Side-chain changes in an antibody Fv directed at a DUF2283 protein

The target is a DUF2283 domain-containing protein from the TACK group, possibly one domain of it: MPVEFHVKYDKSVDALYIRLRDGRIVESDEVTPGIIVDFNENNEVIGIEILQVSKRKLDLLKLLMEGPEALVAIA

The starting binder is an antibody Fv: VH: QVQLVQSGAEVKKPGASVKVSCKASGYFFDLYNINWMRQAPGQGLEWMGWINPDNGDTKYADKFQGRVTFTLDTSISTAYMELSRLRSDDTAVYYCARSPKYGDNFAYWGQGTLVTVSS VL: DVVMTQSPLSLPVTLGQPASISCRSSQSLLNSNGNNNLHWYLQKPGQSPQLLIYKASKRFSGVPDRFSGSGSGTDFTLKISRVEAEDVGVYYCMQSLQLPYTFGQGTKLEIK

The predicted pose of the binder on its target:
Amino acid sequence: MPVEFHVKYDKSVDALYIRLRDGRIVESDEVTPGIIVDFNENNEVIGIEILQVSKRKLDLLKLLMEGPEALVAIA
Amino acid sequence: QVQLVQSGAEVKKPGASVKVSCKASGYFFDLYNINWMRQAPGQGLEWMGWINPDNGDTKYADKFQGRVTFTLDTSISTAYMELSRLRSDDTAVYYCARSPKYGDNFAYWGQGTLVTVSS
Amino acid sequence: DVVMTQSPLSLPVTLGQPASISCRSSQSLLNSNGNNNLHWYLQKPGQSPQLLIYKASKRFSGVPDRFSGSGSGTDFTLKISRVEAEDVGVYYCMQSLQLPYTFGQGTKLEIK
């Protein structure tokens, strides 16, 4: 099954948002400083916000291949 | 850095209206709600409501329903709170705070705006 | 409305000693995902409130580990293991399970 996600980056605010699936967000959690994860009612990840992106070493290929858990390890 | 910068202090007479601004920066403005609280001198905190910048939806605490209006100017990432028919007991510091739309921890607050209502 | 009751309302503490603040809600704050919608803030003198603990027990980014939160349902506690001078201020609990969101009355922590 192909994996699709939507990425939004805004240099003026230095933030990145990754939406992994459609659905209703019911809870958010800052899992690491400046990384906020949004969850649906089934505790599935809907999206991830990353603040101060320019100050981080993000590996987008690792995200694509390993999923959002890789962002926690990098951050 | 997430910042919320509010407009300056206001002095009003009873019966007037006040409009407080809250300019946001450092994040995607449409992804988070703006909440409004107030704190009368020497008193505790009181939640007034929120606005969702993505669609303009509002929620007002019943106590303020009919007197408060939340609005937005998304082109400048700014939220507004307007309180009408002011009374002396509306004297307070008014705060804006960001929350996730479906989380409600207020991690980021504005500096506060003192509104004084006196005859 | 959910009523939030804090005790004590005034808390004089000797530097370096522990402090404990209680918060009780008029109804359970446990949500359907098993999280408590209970948050703790500190308002230092002349400042805006700052988030300390969210969802009863989770420490917000940059908050020292001497702060901890516990409890579930209706009874919650904030603990400071060793009080420092910078901890002076008013502590508030807040529930976010039901609208309107409501705060406790505040606990003023002072160094004696």

Heavy- and light-chain residues carry the prefixes H: and L:, and target residues carry none. Numbering is sequential along each chain rather than by an antibody scheme. All structures, and all judgments of whether a change strengthens, weakens or maintains binding, are computed rather than measured.

The site consists mostly of strands and is rich in acidic residues. In CDR-H1, H:Phe28 lies against Lys8, Tyr9, Asp10, Ala15, Leu16 and Tyr17, while H:Asp30 pairs with Lys8, H:Leu31 rests on Tyr17 and H:Tyr32 hydrogen-bonds to Glu49. CDR-H3 meets Ile25, Val26 and Ser28. The light chain faces Glu27, Asp29, Glu30 and Pro33. Each step alters the running best, initially the starting design, and is compared with it.

Step 1. L:N35F, in CDR-L1, comes out behind in the prediction. The asparagine sits against Glu27 and hydrogen-bonds to it, whereas the variant cannot be placed reliably on the target. A bulky ring with no hydrogen-bond donor is probably a poor partner for this carboxylate.

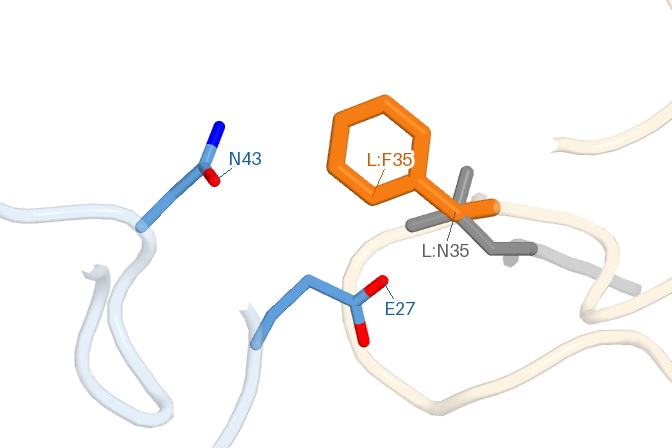
L:N35F is shown with the old side chain in gray, the new one in orange, and target residues Glu27 and Asn43 in blue. The close-ups each come from a single predicted structure, whose polar contacts are dashed; the text counts only contacts that most of the models share.

Step 2. For H:K101E, in CDR-H3, the predicted effect is neutral. The lysine has no stable target contact, and the glutamate only grazes Ile25. Elsewhere, L:Ser61 loses its contact with Pro33. Charge at this position seems to matter little in this design, and the change is not kept.

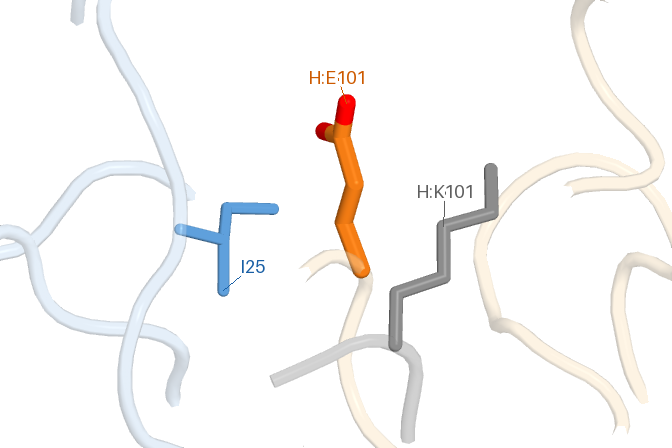
H:K101E is shown beside target Ile25.

Step 3. The predicted effect of L:N31D, in CDR-L1, is negative. The asparagine only brushes Glu27, yet the aspartate variant has no dependable bound arrangement. Because the two side chains are nearly the same size, repulsion from Glu27 is the likely cause.

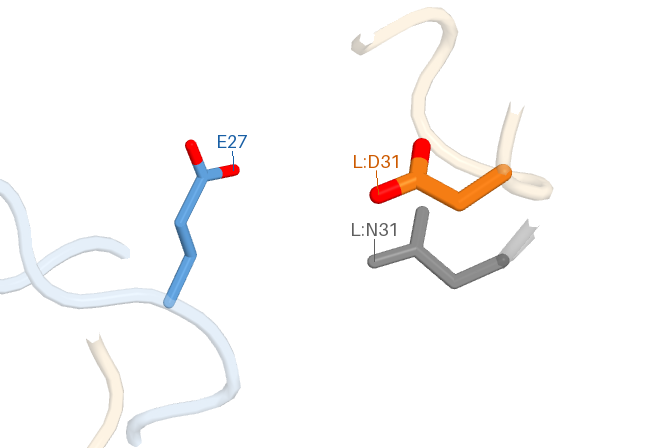
L:N31D is shown beside target Glu27.

Step 4. H:Y27R, in CDR-H1, falls behind the running best in the prediction. The tyrosine makes only glancing contact with Val13, Glu49 and Leu51, and the variant's placement is uncertain. Arginine may suit this partly nonpolar patch poorly, or the ring may support the loop; such faint contacts do not settle the matter.

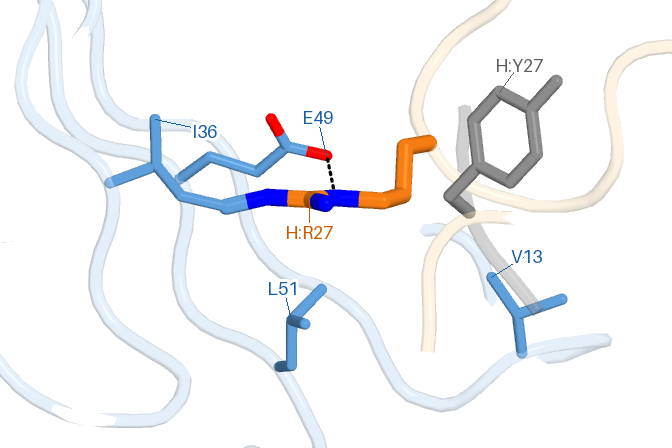
H:Y27R is shown with target Val13, Ile36, Glu49 and Leu51.

Step 5. H:L31D, also in CDR-H1, has a negative predicted effect. Leucine lies against Tyr17, and with aspartate no convincing complex emerges. The aromatic ring plausibly prefers a nonpolar neighbour to a carboxylate, which is costly to remove from water.

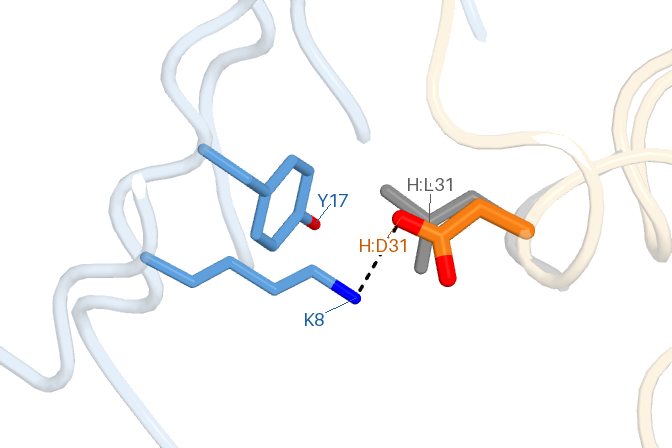
H:L31D is shown with target Lys8 and Tyr17.

Step 6. L:N31K comes out level in the prediction. Lysine turns a marginal contact with Glu27 into a salt bridge, but without net benefit, so the asparagine stays. Together with step 3, this suggests that the position penalizes negative charge without rewarding positive charge.

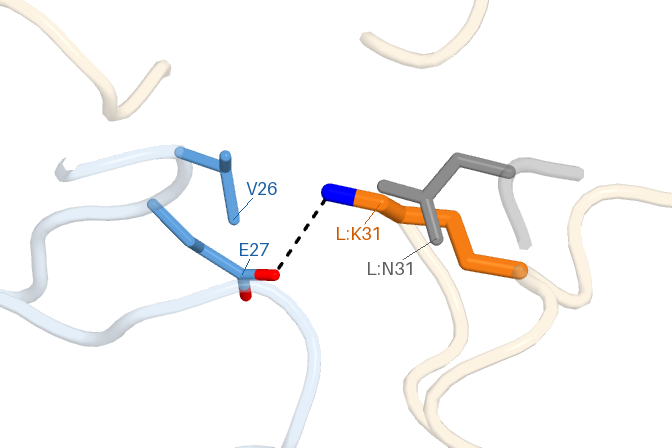
L:N31K is shown with target Val26 and Glu27.

Step 7. With L:F60H, in CDR-L2, the prediction is essentially unchanged. Phenylalanine rests against Glu30, which the smaller, more polar histidine hardly reaches. That packing appears to contribute little, and the running best stands.

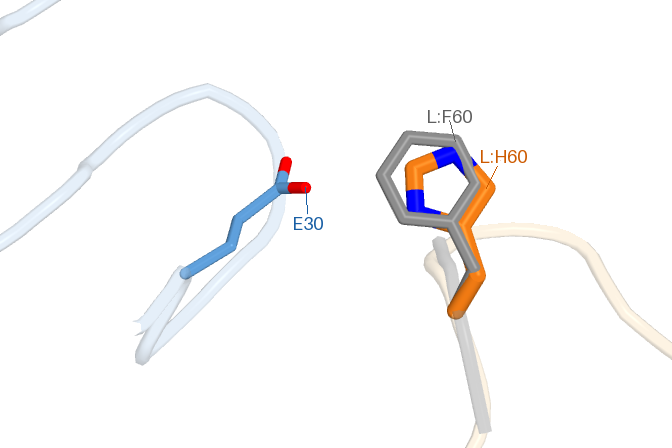
L:F60H is shown beside target Glu30.

Step 8. L:F60R has a neutral predicted effect and is not carried forward. Arginine could in principle pair with Glu30, but it forms no lasting target contact. Giving up the phenylalanine's packing again has no evident cost.

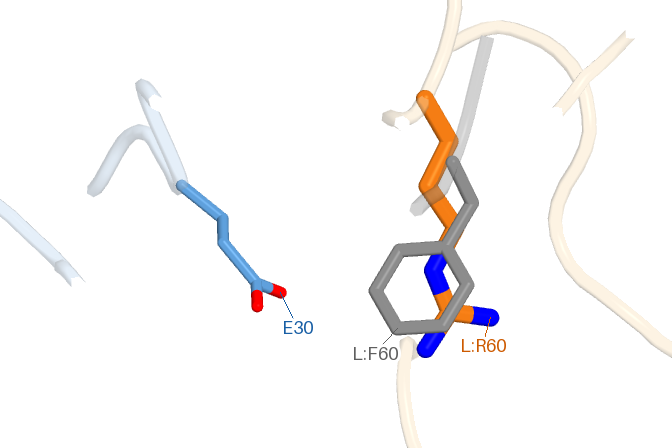
L:F60R is shown beside target Glu30.

Step 9. H:D30W, in CDR-H1, comes out behind in the prediction. The change removes the salt bridge to Lys8 and leaves the binding geometry unresolved. The lost charge pair, the bulk of the indole, or both may be responsible.

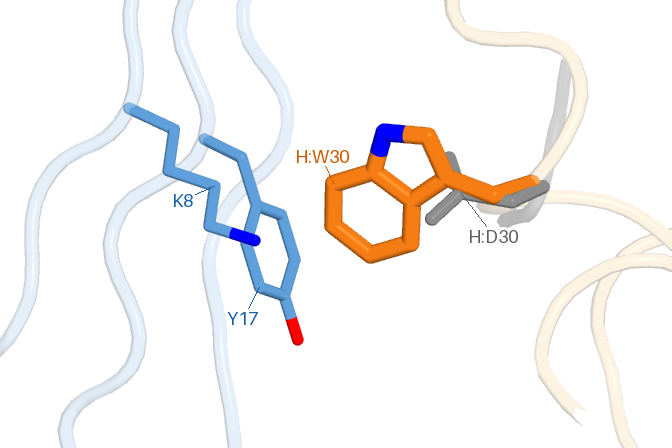
H:D30W is shown with target Lys8 and Tyr17.

Step 10. For H:F28W the predicted effect is negative. Phenylalanine nestles against the strand segments Lys8 to Asp10 and Ala15 to Tyr17, while the tryptophan variant finds no well-defined position. Since both residues are aromatic, the result suggests a close fit that does not accept the larger ring.

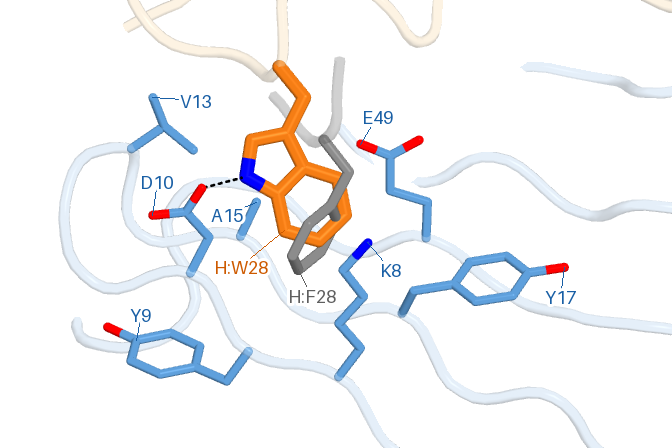
H:F28W is shown with target Lys8, Tyr9, Asp10, Val13, Ala15, Tyr17 and Glu49.

Step 11. L:K55Q, in CDR-L2, ends up behind in the prediction. Lysine lies along Glu27, forms a salt bridge with it and hydrogen-bonds to the Ser28 backbone. The variant yields no trustworthy complex. Glutamine can still donate hydrogen bonds, so the missing charge or shorter reach probably accounts for the loss.

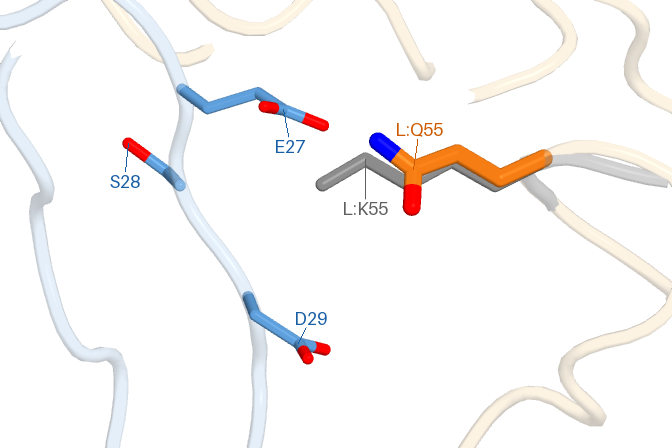
L:K55Q is shown with target Glu27, Ser28 and Asp29, the variant overlaid on the earlier design's pose.

Step 12. The framework change L:Y54F leaves the prediction about where it was. Removing the hydroxyl eliminates a hydrogen bond to Asp29, but the ring still lies against that residue. The hydrogen bond thus seems dispensable, although tyrosine remains in the running best.

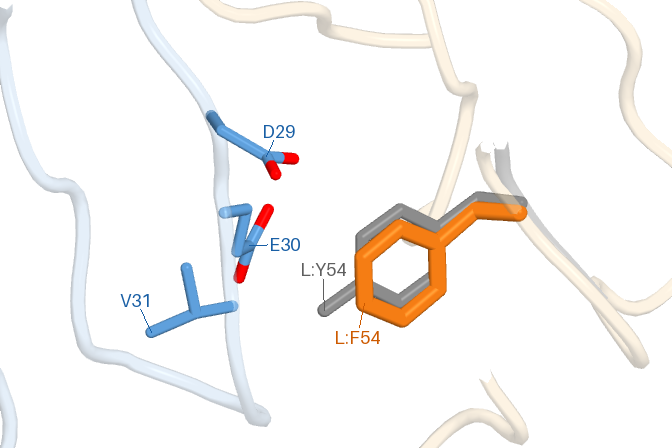
L:Y54F is shown with target Asp29, Glu30 and Val31, the old binder overlaid on the new pose.

Step 13. H:Y102M, in CDR-H3, draws level in the prediction and is not kept. Tyrosine covers Ile25 and Val26, whereas the flexible methionine leans on Arg24. One packing contact apparently substitutes for the other.

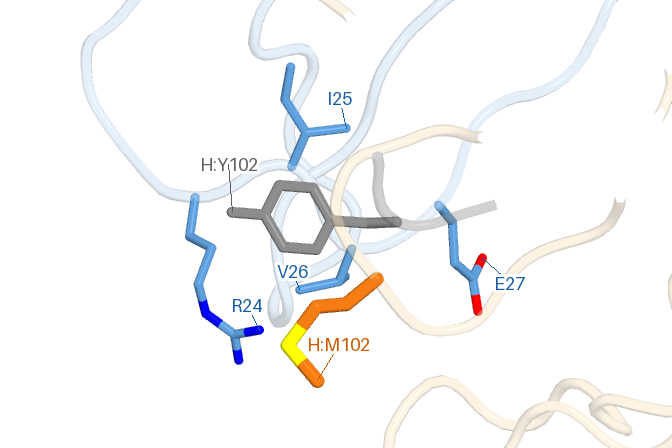
H:Y102M is shown with target Arg24, Ile25, Val26 and Glu27.

Step 14. The predicted effect of L:N33D, in CDR-L1, is negative. The asparagine skims Val26, Glu27, Asn40, Glu41 and Asn43, and the variant cannot be positioned with confidence. As in step 3, the likely problem is a new negative charge near target carboxylates, here Glu27 and Glu41.

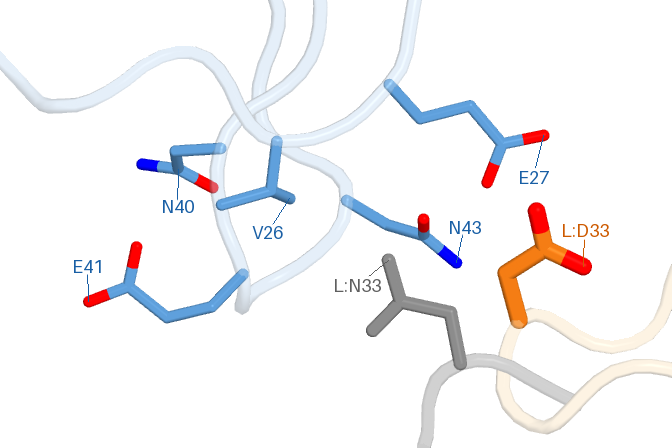
L:N33D is shown with target Val26, Glu27, Asn40, Glu41 and Asn43.

Step 15. H:P100R, in CDR-H3, comes out ahead in the prediction and becomes the running best. Proline rests on Ser28; arginine keeps that contact and extends to Asp38, packing against it and forming a salt bridge. Elsewhere, H:Phe28 gains packing with Glu49 and a hydrogen bond to it from its own backbone, and H:Lys101 gains a hydrogen bond to the Val26 backbone. The charge pair is a plausible source of the gain, though removing proline may also let the loop settle differently.

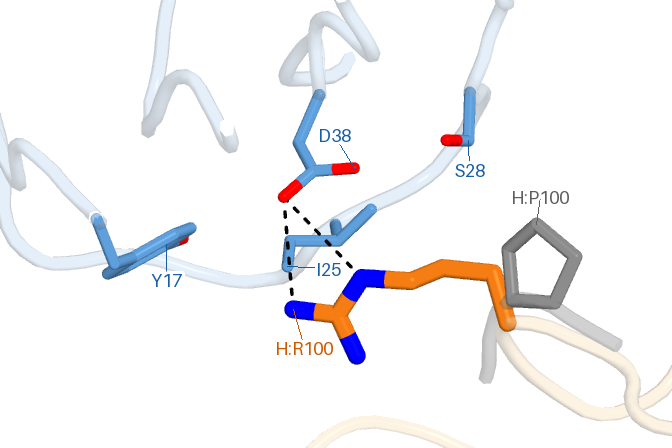
H:P100R is shown with target Tyr17, Ile25, Ser28 and Asp38.

Step 16. Adding H:N105K, also in CDR-H3, has a positive predicted effect, and the change is kept. The asparagine has no persistent target contact, while the longer lysine hydrogen-bonds to the Ser28 backbone. Meanwhile, Glu27 loses a hydrogen bond from L:Asn31 and packing from L:Asn35. The new bond, perhaps helped by positive charge near an acidic strand, appears to outweigh these losses.

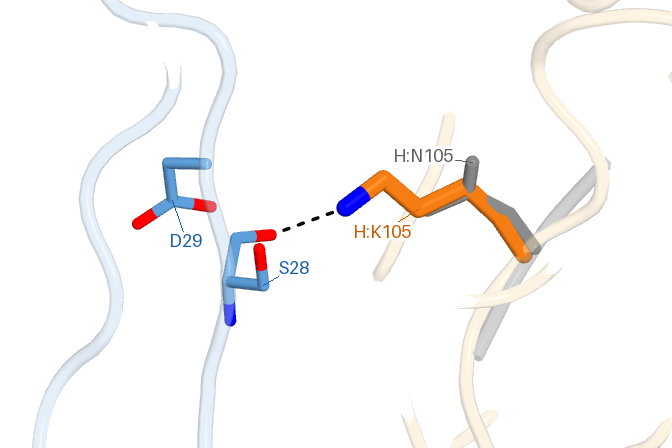
H:N105K is shown with target Ser28 and Asp29.

Step 17. H:K101N comes out ahead in the prediction and joins the running best. Asparagine preserves the lysine's packing on Val26 and its hydrogen bond to that backbone, and also fits against Ile25. H:Arg100 gains a hydrogen bond to Tyr17, and L:Lys58 a salt bridge with Glu27. In exchange, H:Tyr32 stops packing against Glu49, and Glu27 loses its hydrogen bond from L:Asn35 and its packing with L:Lys55. A compact, neutral residue may seat the loop better beside H:Arg100, but no single contact clearly explains the gain. The glutamate of step 2 belongs to a different loop sequence and is not directly comparable.

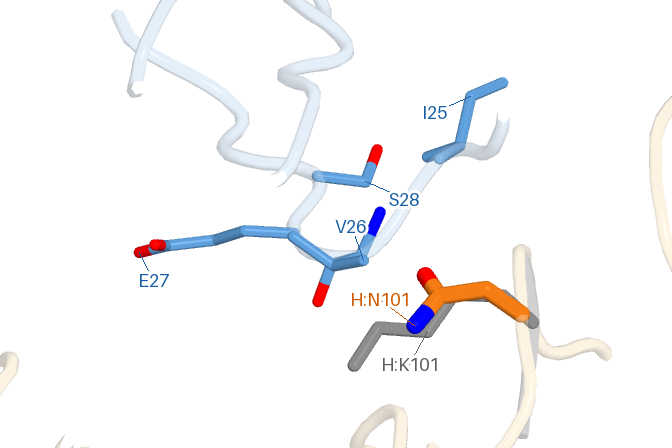
H:K101N is shown with target Ile25, Val26, Glu27 and Ser28.

Step 18. L:F60R, now combined with the altered CDR-H3, is neutral in the prediction and is not kept. Here the phenylalanine scarcely meets Glu30, and arginine again finds no steady partner. This agrees with steps 7 and 8 in marking the position as peripheral.

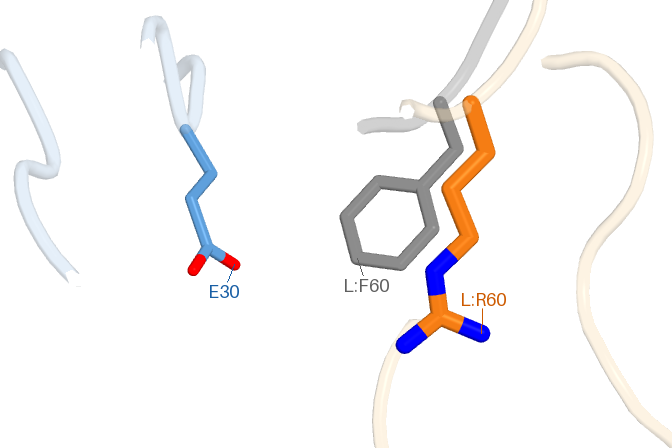
L:F60R is shown next to target Glu30.

The best design overall carries H:P100R, H:K101N and H:N105K: VH: QVQLVQSGAEVKKPGASVKVSCKASGYFFDLYNINWMRQAPGQGLEWMGWINPDNGDTKYADKFQGRVTFTLDTSISTAYMELSRLRSDDTAVYYCARSRNYGDKFAYWGQGTLVTVSS VL: DVVMTQSPLSLPVTLGQPASISCRSSQSLLNSNGNNNLHWYLQKPGQSPQLLIYKASKRFSGVPDRFSGSGSGTDFTLKISRVEAEDVGVYYCMQSLQLPYTFGQGTKLEIK

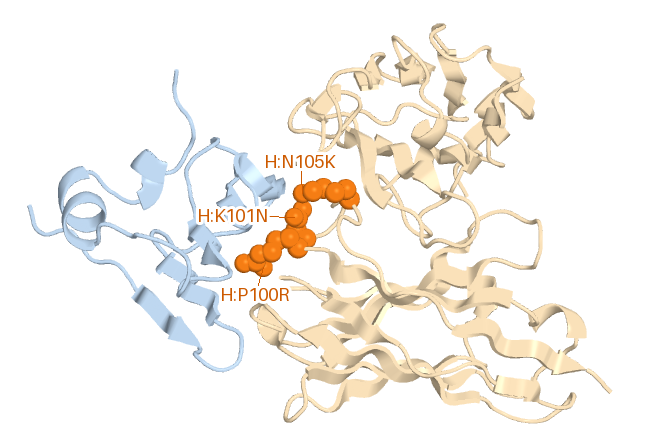
The whole final complex is shown with the target in pale blue, the binder in pale orange, and side chains that differ from the start as orange spheres.

This design comes out far ahead of the start in the prediction, and its modelled interface is moderately confident. In CDR-H3, the predictions favor polar side chains that reach specific partners: arginine at H:100 for Asp38 and Tyr17, asparagine at H:101 for Ile25 and the Val26 backbone, and lysine at H:105 for the Ser28 backbone. The latter two are assessed only in the presence of the arginine. In CDR-H1, they favor keeping phenylalanine at H:28 against the strands, an acid at H:30 opposite Lys8, a nonpolar residue at H:31 on Tyr17, and tyrosine at H:27.

Hydrogen bonds from H:Tyr32 to Glu49 and H:Tyr108 to Glu30, and salt bridges from L:Lys58 to Glu27 and Asp29, also line the final interface, although no step tests them. Against Asp29, either tyrosine or phenylalanine serves at L:54. L:Lys55 and L:Asn35 are preferred to their replacements in the starting design, but neither is among the main final contacts. L:60 and H:102 tolerate the changes tried without benefiting from them.

The predictions disfavor new acids at L:31 or L:33 near Glu27, an acid at H:31 against Tyr17, a larger ring at H:28, and bulky aromatics in place of the polar contacts at H:30 and L:35. Positive charge alone is not enough on this acidic surface: it brings no predicted gain at L:31 or L:60, and helps where CDR-H3 presents it to Asp38 or the Ser28 backbone.